User: An arginine near the target's N terminus lies in a proline-rich loop beside a largely hydrophobic strand. What suits such a site? The target is glutathione-specific gamma-glutamylcyclotransferase from Parvibaculaceae.

Target: MRHRTPPIGPDGLWIFGYGSLMWEPGFAYRRAERAQVTGWHRRMSMMGSKSYGWVSRPGLAAGLHPGGVVDGIAFLLAPEDCPATLPVLSAREWAYLAVMAPARLASGERVRALTYVAHPTNGRFHPHRPRGDFLRRLNHGVGRKGAAADYLRLSAEALTAHGVYLSDLHDLVPLIDRGRAATAKRR

Starting minibinder: DEELAFQILVLEASLRTNWSEESPGPSDQVDLWISGPGFPFIDIRVTKAELEAIIAALKAERRRRA

A model of the two together, with the target as the first chain:
């Protein structure tokens, strides 16, 4: 496993998703709750994802960066499911640092949650993009998981389903739609 | 050098956490757990004063390398 095993409590392990984990966690869970993590903020800073980009047109994926706060979805993993799930999750998130971060659940409960933050020495870490290049990569990235634009839309939809609207995520969706409409006209 | 700068930023983010709010009187301790390829495994509990001292030492080391 590329990451150490985090502390697992008697009720299990909370896992915090802020990108594809929110709509495709890939593991069984007992609870899913809207959550906020303090000390981190979301950016579209990871490149070359084969899931959401093609080799010749790499897309973008989310990463967490120090500072601020971030909204997402926390999933409670039962203790008995952790041994089978954590190695798979670690392999999925190989390009990230794993951290235990404080999270506040929608219920008001405060927990420590496992999450995956941007890793600046990893080759997929690309924090700087001109706005035009950023939109181009969102609109033209293709990978095993579909277009990179769908990554952003699915993330926003997952948050909306939990009653959350985030300007740093939801406001990007119309820009993708305009870019895809422009690309369709060039056919 | 980019790794050292990022370690400093991660530790500063941990210092800004509000975990002590759950127990408003007591501890100024911060729990750090960080794991990943090419990053030192960190699993410690420190006071906020100790974490500030660690951050200051890392900043001084970064300046020395500059």

Reply: That arginine is R4. The binder's first strand runs beside it, pairing with target A98 and M100, while its first helix covers target W40, P66 and P120. Every structure and outcome here is computed, with nothing measured.

User: What happens with W33L and S35D in that binder strand?

Reply: W33 lies against target residues R4 to P7 and A98 to M100; S35 hydrogen-bonds to the backbones of target R4 and A98. The pair is a predicted loss. No reliable pose emerges, and neither substitution can be singled out.

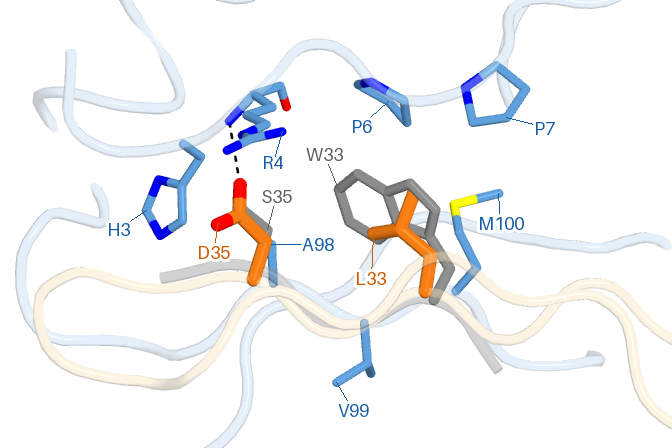
W33L and S35D near R4, A98 and M100, with old side chains gray, new ones orange and target residues blue. Only one of the repeated predictions is pictured each time, with dashes for its possible hydrogen bonds; the text follows the consensus of the predictions, so the two can differ.

User: And E22S?

Reply: E22, in a binder loop, rests on target R110. The prediction is essentially unchanged, so the start remains the running best. Serine finds no lasting partner, suggesting that the glutamate's contact contributes little.

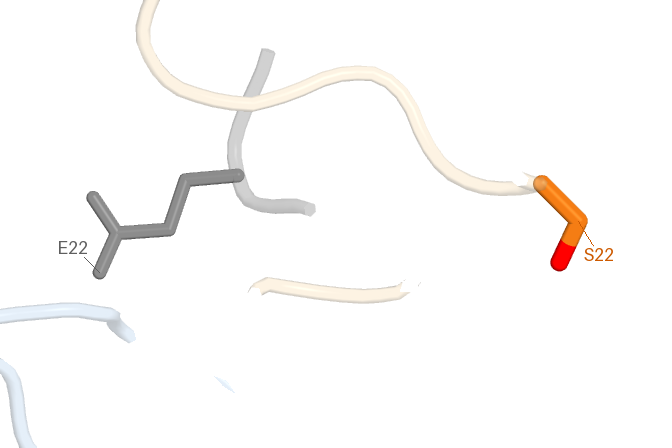
E22S, with the old binder overlaid on the new pose and no target residue near enough to draw.

User: What about W33M?

Reply: The tryptophan spans the target's proline-rich loop and neighboring strand. Methionine is strongly disfavored by the calculation. The binder cannot be placed confidently, perhaps because a flexible chain cannot replace a broad, rigid ring.

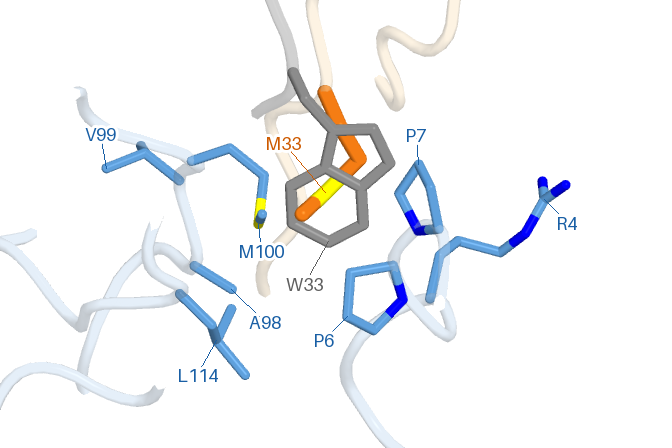
W33M among target P6, P7, V99 and M100.

User: How do T17A and F41I fare together?

Reply: Binder helix residue T17 grazes target T38 and P102, and loop residue F41 leans on target R4. This variant is a predicted gain and becomes the running best. A17 and its neighbor N18 now meet P102, while I41 keeps R4. Alanine may let the helix sit closer, though either substitution could be responsible.

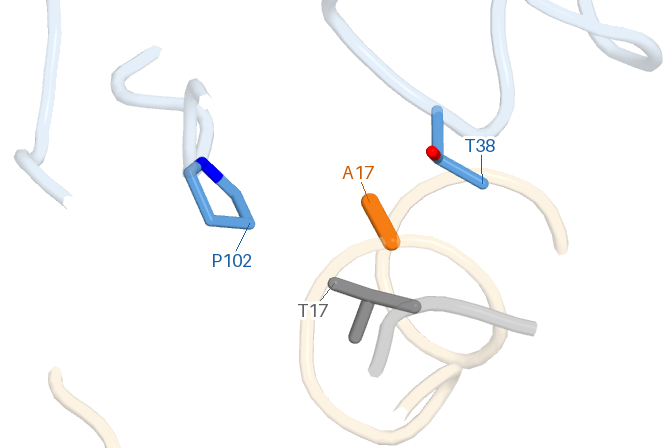
T17A beside target T38 and P102.

User: From there, A17R?

Reply: A17 sits against target P102. Arginine is predicted to destabilize the complex greatly. There is no trustworthy pose to inspect, but a long, charged side chain probably lacks room here.

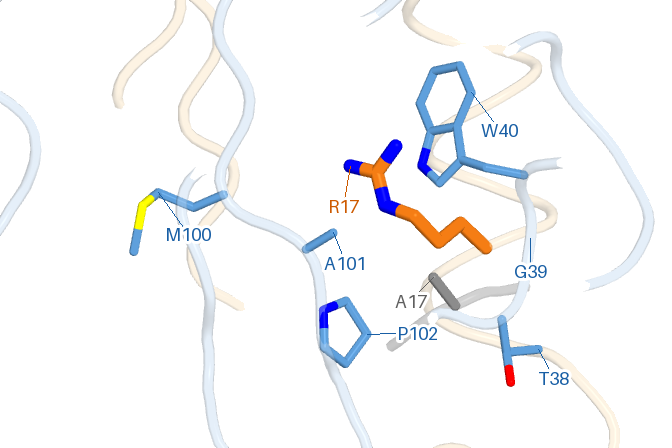
A17R near target T38, W40 and P102.

User: What does S35D do alone?

Reply: S35 bonds to the target backbone at R4 and A98. The calculation is indifferent, so serine stays. Aspartate preserves both bonds and also rests against R4. This points to W33L as the cause of the earlier paired loss, although the background differs.

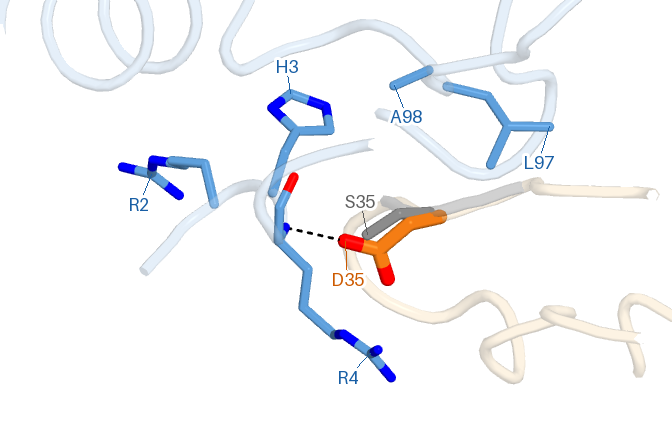
S35D beside target H3, R4 and A98.

User: And A17V with W33E?

Reply: A17 touches target P102, and W33's broad footprint now includes target L114. The result is a large predicted loss, without a dependable pose. Valine may crowd the helix, and glutamate may put charge on a greasy surface; their effects cannot be separated.

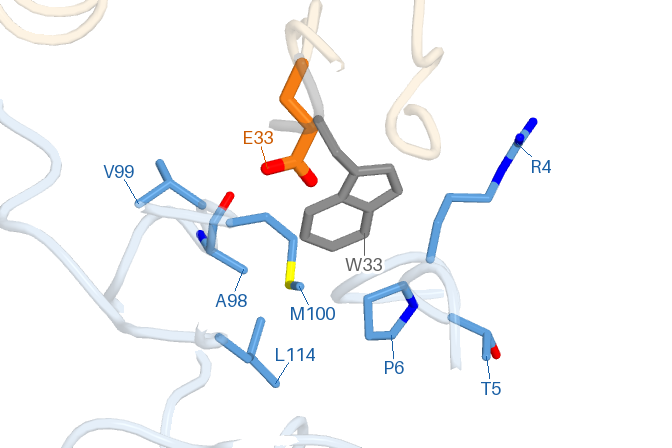
W33E overlaid on the earlier design's pose, near target R4, P6 and M100.

User: V30W with W33L?

Reply: On the same binder strand, V30 just brushes target R112, while W33 covers the patch around target P6 and V99. The calculation strongly disfavors this variant. Its placement is uncertain. Losing W33 is a plausible cause, and a tryptophan three positions away does not appear to compensate.

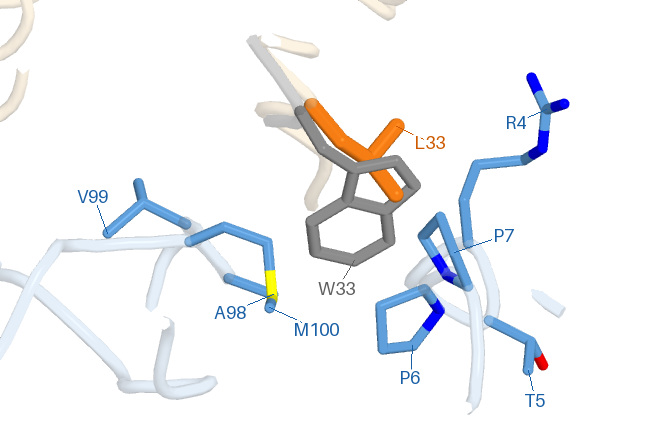
W33L near target P6, P7 and V99.

User: What about S35M and F39E?

Reply: S35 holds the backbone of target R4, and F39, in a binder loop, covers target L97. Together they bring a large predicted loss. M35 keeps the strand pairing but drops the R4 bond, E39 has no stable contact, and binder P37 loses its bond to target H119. Both polar and hydrophobic losses may matter.

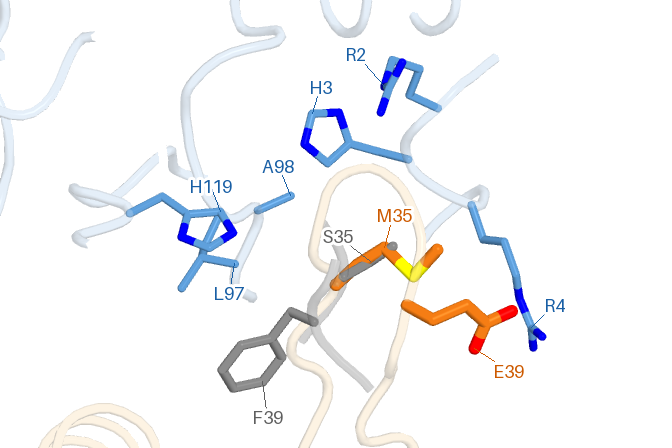
S35M and F39E with target R4, L97 and H119.

User: How does W33S fare?

Reply: Besides its ring contacts, W33 pairs with target M100 through the backbone. Serine is predicted to destabilize the complex. Only that backbone bond survives at this position, and a new salt bridge from binder D43 to target R4 apparently cannot replace the ring's packing.

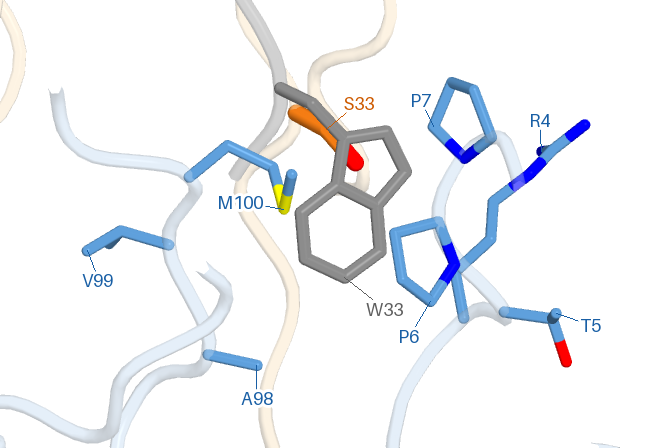
W33S beside target P6, V99 and M100.

User: And N18H?

Reply: N18, on the binder helix, touches target P102 and hydrogen-bonds to target R112. Histidine is favored by the calculation and joins the running best. It keeps P102 but loses the R112 bond, as does binder D31, while binder S23 gains a backbone bond to target R110. These contacts do not clearly explain the gain.

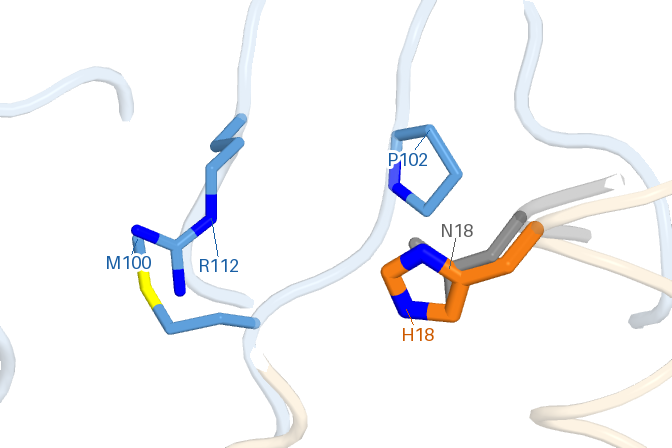
N18H near target M100, P102 and R112.

User: What does I41E do?

Reply: I41 lies along target R4. Glutamate is predicted to stabilize the complex and is carried forward. It still lies along R4, and binder L9 picks up target P66. A negative charge beside arginine is the likely benefit.

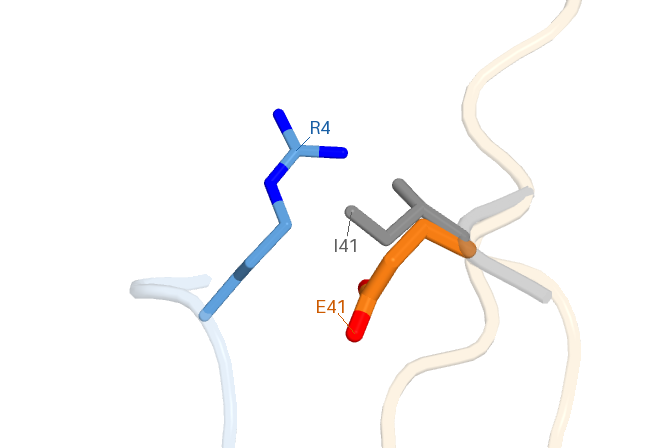
I41E beside target R4.

User: E3W together with S35T?

Reply: E3, early in the binder helix, skims target T121; S35 touches target H3 and bonds to R4 and A98. The predicted loss is large. W3 settles on T121, while T35 keeps the A98 pairing but loses the R4 bond. That echoes the methionine variant, though neither isolates position 35.

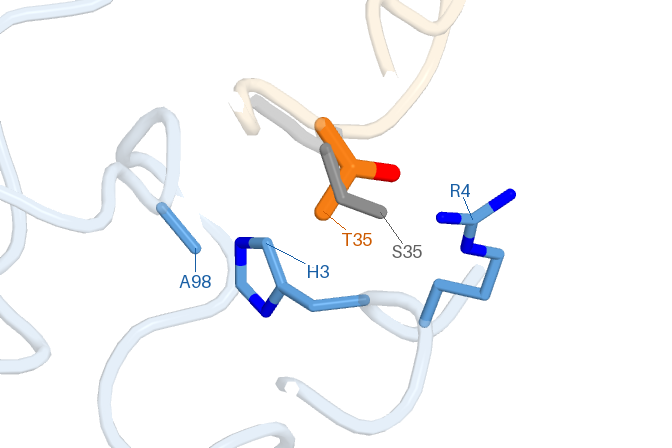
S35T with target H3, R4 and A98.

User: What about F39G?

Reply: F39 rests on target L97. Glycine is disfavored by the calculation. It makes no persistent contact, and binder L9 leaves target P66. As with glutamate here, lost hydrophobic cover for L97 is a likely cost.

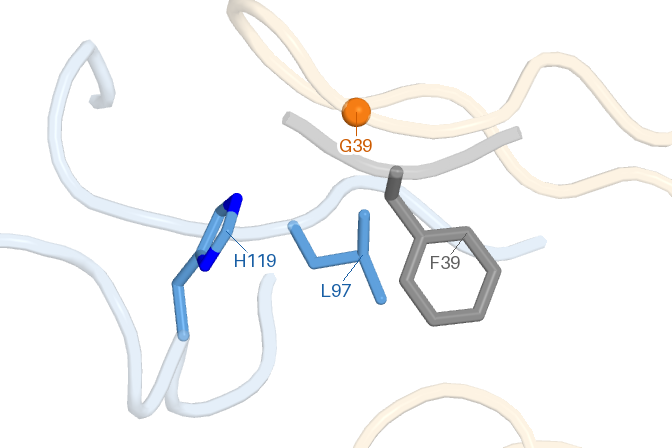
F39G near target L97 and H119.

User: And F6A?

Reply: F6, on the binder helix, contacts target L97, H119 and P120. Alanine gives a predicted gain and a new running best. It retains only P120, which binder L9 and V10 now also reach, although V10 leaves target W40. Removing the ring may let the helix settle against that proline.

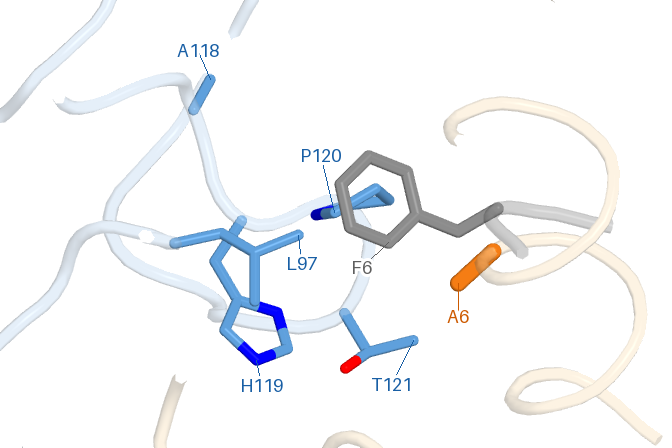
F6A beside target L97, H119 and P120.

User: Which design is best overall?

Reply: The variant carrying F6A, T17A, N18H and F41E is strongly favored over the start by the calculation. Its confidently modelled interface includes salt bridges from binder E41 to target R4 and from binder E21 to target R104 and R110.

Its sequence: DEELAAQILVLEASLRAHWSEESPGPSDQVDLWISGPGFPEIDIRVTKAELEAIIAALKAERRRRA

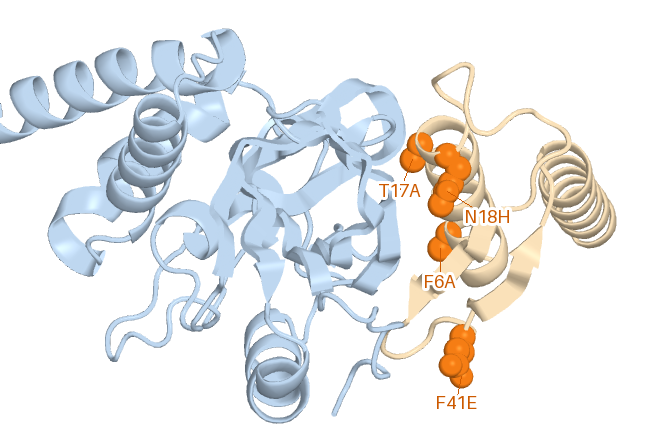
The whole final complex, target pale blue and binder pale orange, with side chains that differ from the start as orange spheres.

User: So what does this target want from a binder?

Reply: The predictions favor a strand paired with target A98 and M100, carrying tryptophan at binder position 33 to span the target's loop and strand. Every variant lacking it fares worse. Position 35 accepts serine or aspartate, both bonding to the backbone of target R4. In the following binder loop, phenylalanine at 39 suits target L97, and glutamate at 41 complements R4.

On the binder helix, the predictions favor alanine at 6, facing target P120, and histidine at 18 beside target P102. Alanine at 17 also fits, though its benefit is not isolated. They argue against arginine at 17, against stripping the ring from 33 or 39 and, more tentatively, against side chains at 35 that give up the hydrogen bond to target R4.